Substitutions in a minibinder against ribosomal protein uL24

The target was large ribosomal subunit protein uL24 from Similichlamydia.

Target sequence: MSAKWIRVGDLVRILSGKDKGKTGKVLARKGLRVVVEGMNKKTKHVKKSGPEGKGSILSIESPVHISNVSLCFEDGSLLKLRVREHVSGTKELIWTNVSGEVQVFRTIRKARVVTV

Starting binder sequence: DEIDVNGKKYSVEVISDEEEFKKSRKKYKERGYDVKEYEVEGKKGKKAYLLRFEKDGKISWMFLLKDGKDVIVDELKNLSLREVLIILIFFFDF

Modelled complex:
Amino acid sequence: MSAKWIRVGDLVRILSGKDKGKTGKVLARKGLRVVVEGMNKKTKHVKKSGPEGKGSILSIESPVHISNVSLCFEDGSLLKLRVREHVSGTKELIWTNVSGEVQVFRTIRKARVVTV
Amino acid sequence: DEIDVNGKKYSVEVISDEEEFKKSRKKYKERGYDVKEYEVEGKKGKKAYLLRFEKDGKISWMFLLKDGKDVIVDELKNLSLREVLIILIFFFDF
């Protein structure tokens, strides 16, 4: 439910596995899988072809399921987001700070535009 | 097919033609490009062959997957080898 709003560029915290508690930026998303910078790295063997070719080993992020990540603040604390819908049709993702104040994280739908 | 990497969207075309891959190396070299070639091993013995074309600070990539699929990714300006590998892993289960 909360994972449907994760976008490329968002900061997330890993919720399970060997990277649990670490944070990173979402580099790519397809469906229910995301690639997170620095996370779930797997080794790939690369050989540069040609007369002077050399082998090298690269550590490359592999996808994780979005159920194992959550949007977070820069300090790694989790965002508790909910949807606020205005009469105009505008939808926002909002959260409540420690002082009880409502903050807007992102606008997810702009108000309806009447044409002509 | 479209791929979103690091906030940029790229068009991906799949071409099942190993001859096009071979011709592209010669063609680009004749046009003055710097051409680099890589071989990368993936899961379960899969292999990918990569061509990197560079001229005037612009970089383009072409892939040949050993499973008989070619992937041409055009207009991938300044993508690193690392970013290319993320595309292979993510979209082709490499």

All structures and binding outcomes here were computed predictions, with nothing measured in an experiment.

The first candidate carried Asp67Lys, which was predicted to be neutral, so the starting binder remained the best design so far. This binder loop position made no stable contact with the target with either charge.

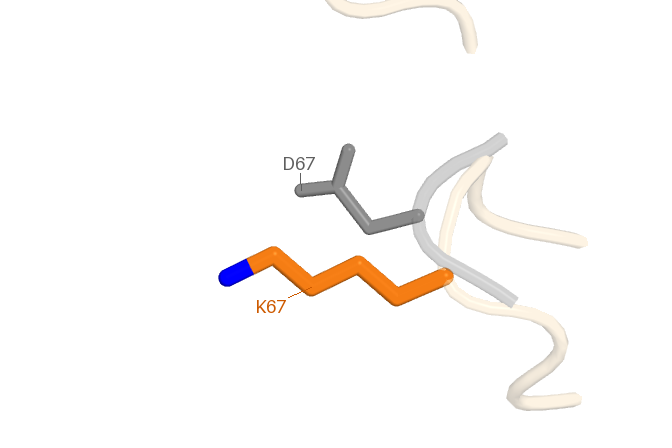
Asp67Lys, with the old side chain in gray and the new one in orange; target residues, blue in these close-ups, are too distant to appear here. Dashes in these pictures mark polar contacts in a single prediction; the discussion ignores those that don't recur across predictions.

Asp4Ser, Glu39Arg and Ile86Val together made predicted affinity fall sharply and were dropped. Binder Asp4 had rested against target Val8, Glu39 had formed a backbone hydrogen bond with target Lys47, and helical Ile86 had packed against target Val35. The candidate could not be placed reliably on the target, so no new contacts could be read and no single substitution blamed.

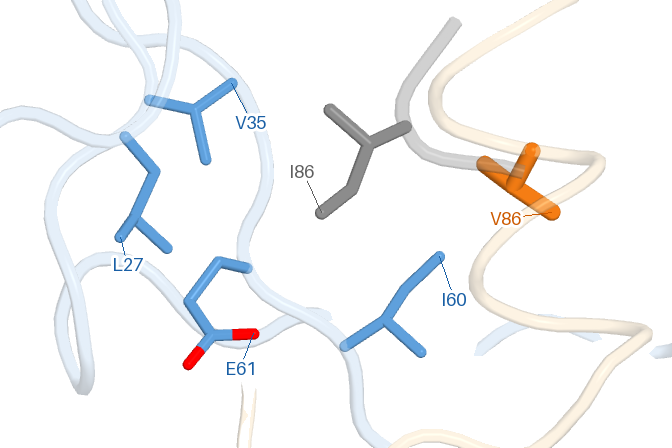
Ile86Val, with target Leu27, Val35, Ile60 and Glu61.

With Val5Met, predicted affinity rose, and this became the best design so far. In the binder's first strand, valine had only grazed target Leu27, whereas the longer methionine packed against target Ala28. Binder Ile3 also reached target Lys30, and the strand exchanged a backbone hydrogen bond to target Leu27 for one from binder Asp4 to target Arg29. The extra nonpolar reach probably helped seat the strand.

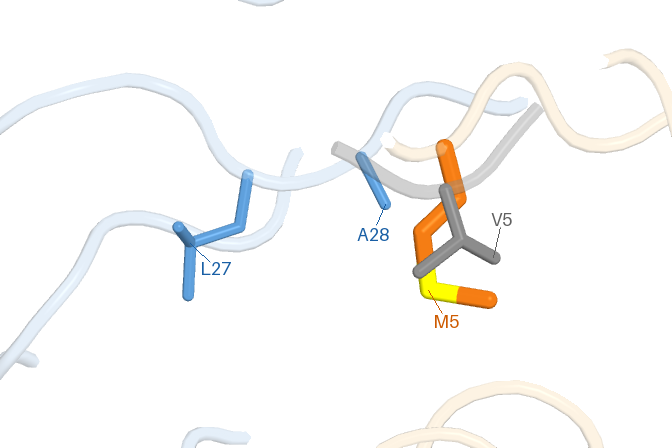
Val5Met, with target Leu27 and Ala28.

Leu81Phe left predicted affinity about level and was not kept. From the binder's second helix, both side chains lay against target Val46 and Leu58. This hydrophobic patch apparently had room for a ring but offered no extra reward for it.

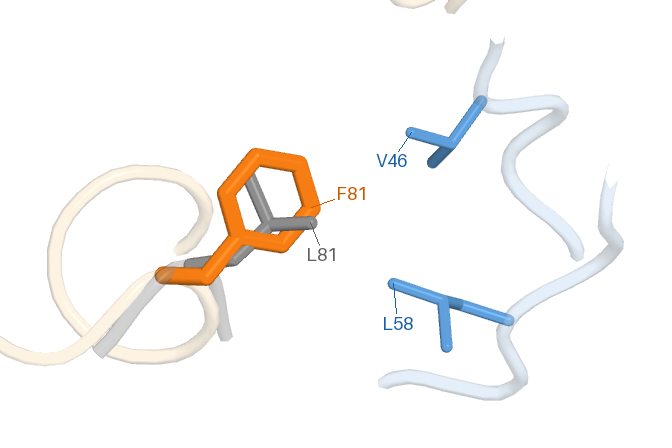
Leu81Phe, with target Val46 and Leu58.

The next candidate, Arg82Tyr, was also predicted to be neutral and was set aside. The binder's arginine had packed on target Ile60, formed a salt bridge with Glu61 and hydrogen-bonded to the backbone of Ser59. Tyrosine kept Ile60, hydrogen-bonded to Glu61 and added packing on target Leu27, which may have offset the lost polar interactions.

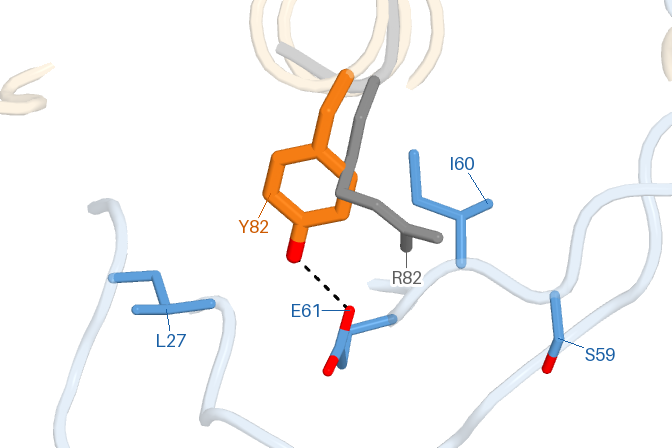
Arg82Tyr, with target Leu27, Ser59, Ile60 and Glu61.

Phe90Leu was expected to give a stronger binder and joined Met5 in the best design so far. The phenylalanine, on the binder's second helix, had touched target Ala28 through Lys30, Arg33 through Val35, and Pro63. Leucine packed more narrowly, on Lys30, Val35 and Pro63. Meanwhile binder Phe91 settled against target Lys30, and binder Asp93 gained a salt bridge with target Arg33. The smaller side chain may have let its neighbors fit better, despite touching less of the target itself.

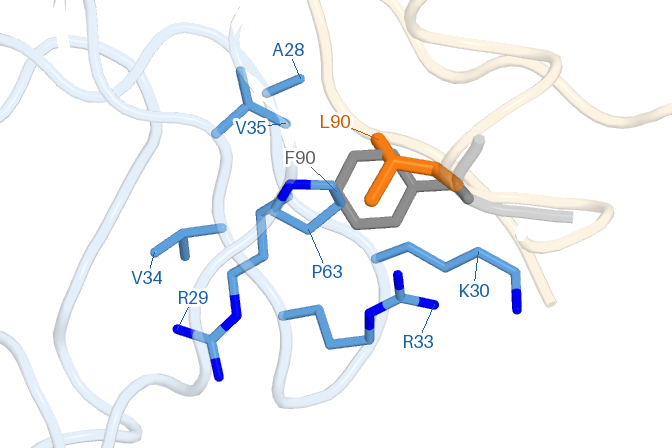
Phe90Leu, with target Ala28, Arg29, Lys30, Arg33, Val34, Val35 and Pro63.

Glu39Asp made little difference to predicted affinity and was not adopted. This position in the binder's fourth strand kept its backbone hydrogen bond to target Lys47. The shorter acid added a hydrogen bond to target Ser49, perhaps worth little because it replaced bonds to water.

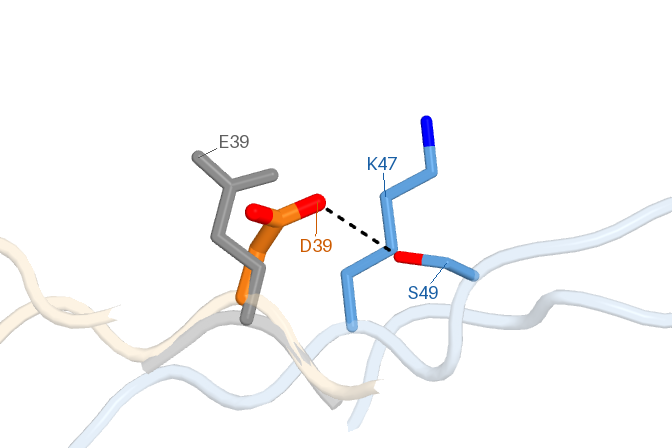
Glu39Asp, with target Lys47 and Ser49.

Combining Met5Ala, Glu41Asp and Leu81Ala was predicted to be strongly deleterious, and the candidate was discarded. Binder Ala5 only brushed the target where methionine had packed on Ala28, and Ala81 lost the contact with target Leu58. Asp41 preserved the backbone bond to target His45. Lost hydrophobic packing was the likeliest cause, though the substitutions were not tested separately.

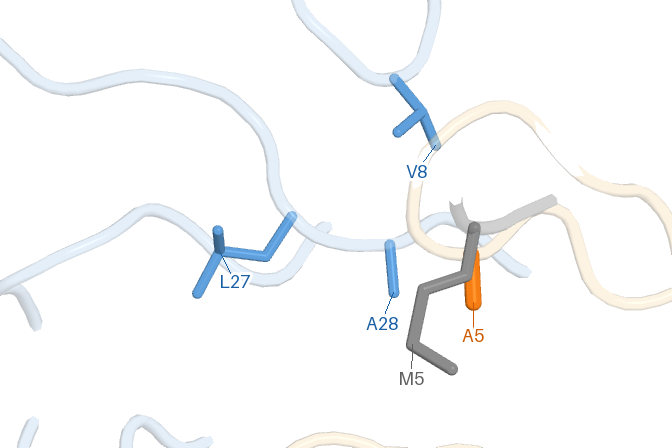
Met5Ala, with target Val8, Leu27 and Ala28.

Another candidate carried Glu41Gly, Ile86Met and Asp93Glu. Its predicted affinity fell, and it was not kept. Binder Gly41 still bonded to the backbone of target His45, and Met86 extended from target Val35 to Leu27 and Ala28. However, Glu93 lacked the salt bridge to target Arg33, and binder Leu81 and Leu85 came off target Leu58 and Ile60. Either the missing ion pair or the loosened helix could have been responsible.

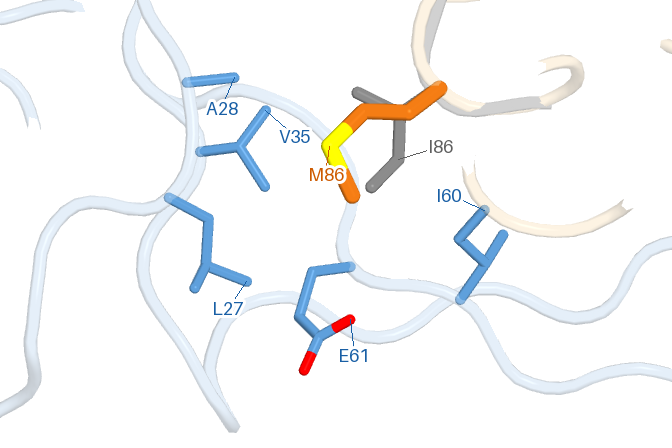
Ile86Met, with target Leu27, Ala28, Val35, Ile60 and Glu61.

For Glu37Asp the predicted effect was neutral, leaving the best design so far unchanged. Both acids supported the backbone hydrogen bond from the binder's fourth strand to target Ser49, and aspartate's added packing on that serine brought no evident benefit.

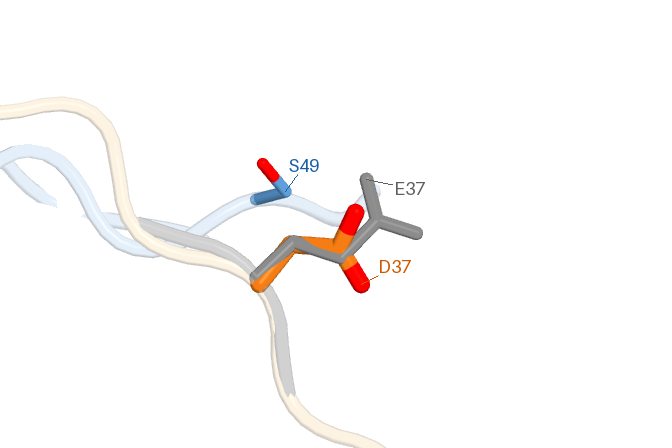
Glu37Asp, with target Ser49.

Glu39Phe, Arg82His and Asp93Ser together were expected to make a weaker binder and were dropped. Binder Phe39 retained the backbone bond to target Lys47. His82 kept target Ile60 but had only a hydrogen bond to Glu61 and none to Ser59, while Ser93 lost target Arg33. Binder Leu81 also left target Leu58. Since tyrosine had been tolerated at position 82, losing that salt bridge alone seemed an insufficient explanation; the combined losses were a more plausible one.

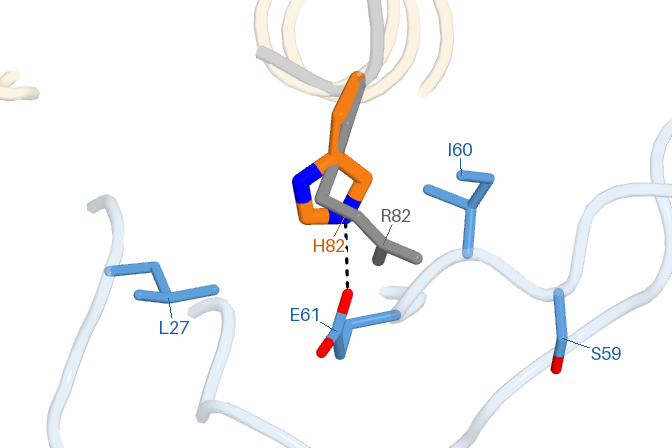
Arg82His, with target Leu27, Ser59, Ile60 and Glu61.

The combination of Ile3Val, Glu37Asn and Asp74Asn was predicted to be beneficial, and all three entered the best design so far. Binder Val3 packed on target Lys30 as isoleucine had, Asn37 kept the backbone bond to target Ser49, and loop position 74 still made no stable contact. The contacts did not explain the gain, and no one substitution could be credited.

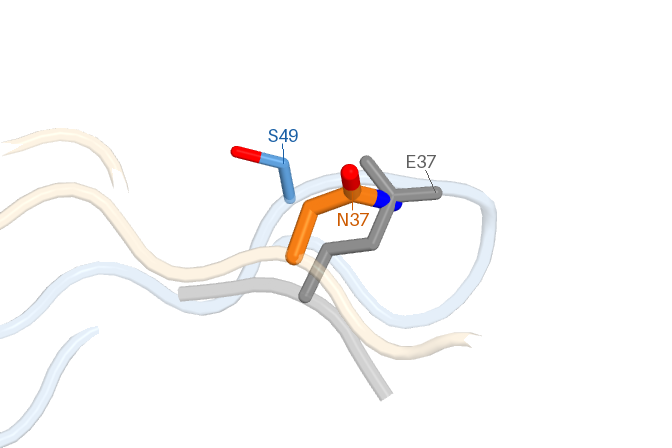
Glu37Asn, with target Ser49.

Predicted affinity held steady with Glu39Leu, which was not carried forward. The binder's backbone bond to target Lys47 survived the switch from acidic to hydrophobic, suggesting that the main chain did the work here.

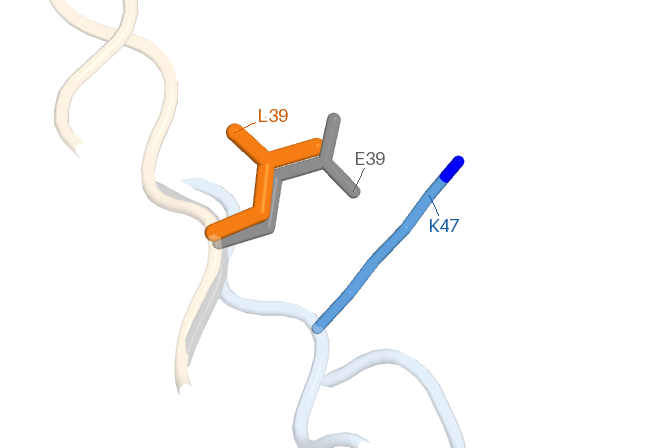
Glu39Leu, with target Lys47.

Lys36Ile was predicted to be neutral and was left out. The lysine, in the binder's fourth strand, had packed against target Lys48, putting like charges close together. Isoleucine kept the packing without the charge, so any repulsion between these flexible side chains had probably been mild.

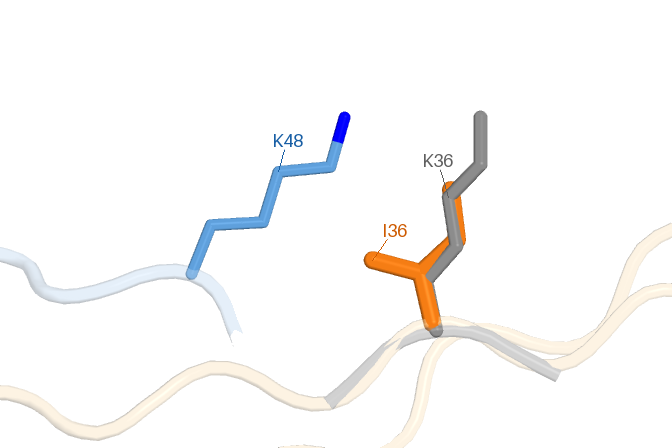
Lys36Ile, with target Lys48.

A candidate with Asp4Tyr was expected to bind about as well as the best design so far and did not replace it. Both residues joined the binder's first strand to target Arg29 through the backbone, and the ring found no additional contact.

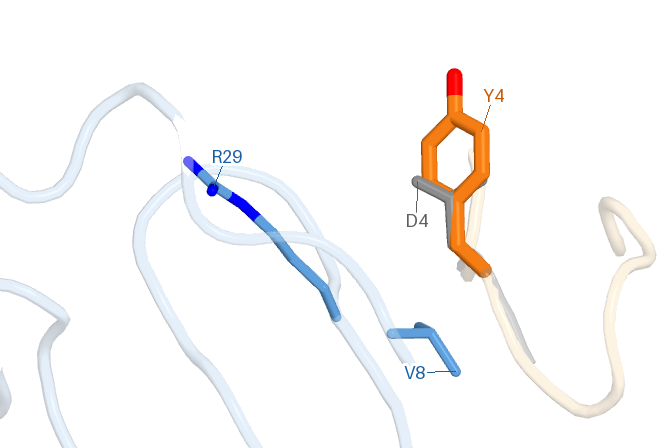
Asp4Tyr, with target Val8 and Arg29.

Glu41Pro had little effect on predicted affinity and was not retained. Proline, which has no amide hydrogen to donate, lost the backbone bond to target His45 but packed against that residue instead. Binder Leu81 also gained contact with target Val46, and this packing may have compensated.

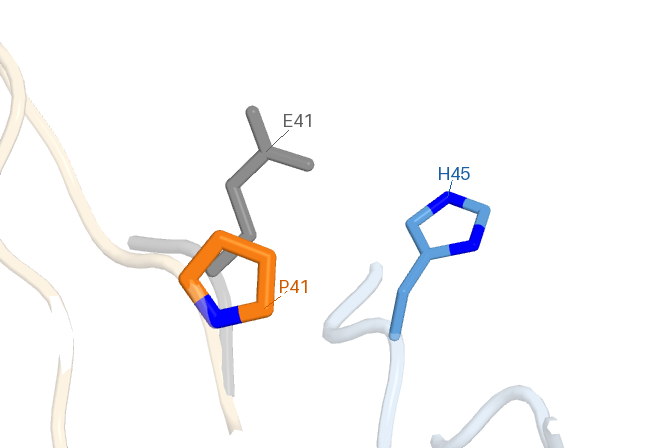
Glu41Pro, with target His45.

With Val3Leu, Leu85Asn and Phe91Tyr, predicted affinity fell steeply, and the candidate was discarded. Binder Leu3 lost target Lys30. Asn85 touched target Lys44 and Ile60, placing a polar amide where leucine had supplied hydrophobic packing. Tyr91 stayed on Lys30 and added hydrogen bonds to the target backbone, but the binder's bonds to target Arg29, His45 and Ser59 from positions 4, 41 and 82 disappeared. The disturbance was widespread, with Asn85 a plausible but unproven cause.

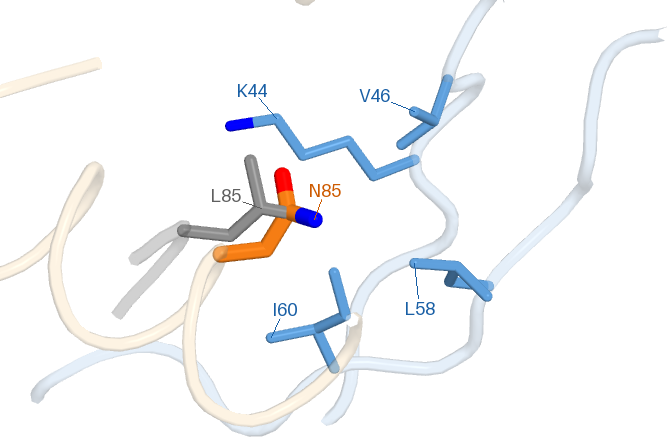
Leu85Asn, with target Lys44, Val46, Leu58 and Ile60.

Glu2Ile, Met5Ala and Gly42His were together expected to give a much weaker binder and were not kept. Binder positions 2 and 42 went from grazing the target to having no stable contact. Ala5 lost the packing on target Ala28, and the first strand also lost its contacts from Val3 to target Lys30 and from Asp4 to target Arg29. This again suggested that Met5 anchored the strand, although Met5Ala had not been tested alone.

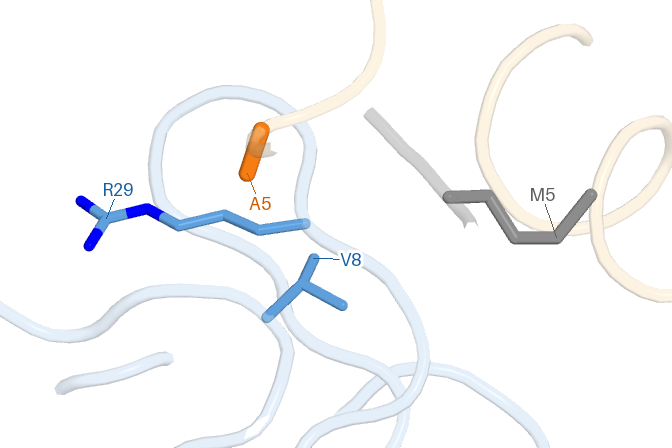
Met5Ala, with target Val8 and Arg29 and the old binder superimposed on the new pose.

Glu39Trp was predicted to be neutral and was not adopted. Even this large ring left the binder with just the same backbone bond to target Lys47 at this position.

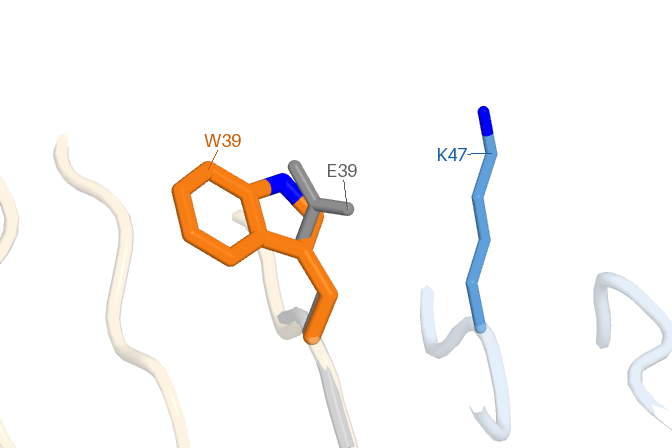
Glu39Trp, with target Lys47.

The best design overall carried Ile3Val, Val5Met, Glu37Asn, Asp74Asn and Phe90Leu. It was expected to be a much stronger binder than the starting design, and its interface was modelled with confidence.

Final binder sequence: DEVDMNGKKYSVEVISDEEEFKKSRKKYKERGYDVKNYEVEGKKGKKAYLLRFEKDGKISWMFLLKDGKDVIVNELKNLSLREVLIILILFFDF

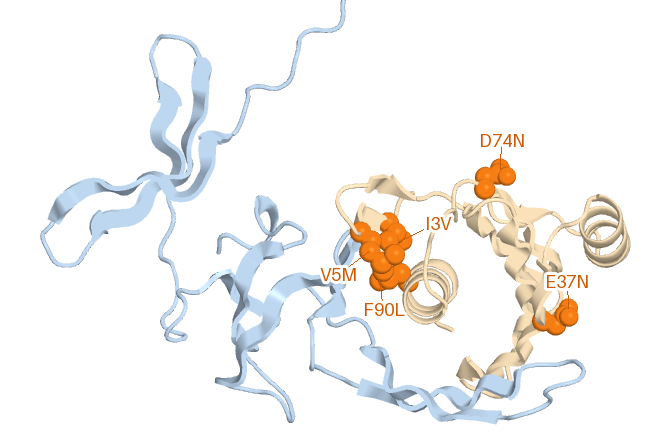
The final complex, with the target in pale blue, the binder in pale orange and the side chains that differ from the start as orange spheres.

The predictions favored a binder that paired strands with the target and laid a largely hydrophobic helix face against it. Binder positions 37, 39 and 41 bonded through the backbone to target Ser49, Lys47 and His45, with binder Tyr38 and Val40 packing on target Val46, while binder position 4 paired with target Arg29. Positions 4, 39 and 41 accepted very different side chains without predicted gain. Position 5 favored methionine, long enough to pack on target Ala28.

On the helix, the predictions favored leucine or phenylalanine at 81 against target Leu58, and leucine over phenylalanine at 90 against target Lys30, Val35 and Pro63. The best design also kept Leu85 and Ile89 against target Ile60, and Phe91 against target Lys30. Position 82 took arginine or tyrosine, each combining packing with a polar bond to target Glu61, and at 93 only aspartate was seen to pair with target Arg33. The changes to avoid, judging only from combined substitutions, were alanine at 5 or 81, a polar residue at 85, and replacement of Ile86 or Asp93.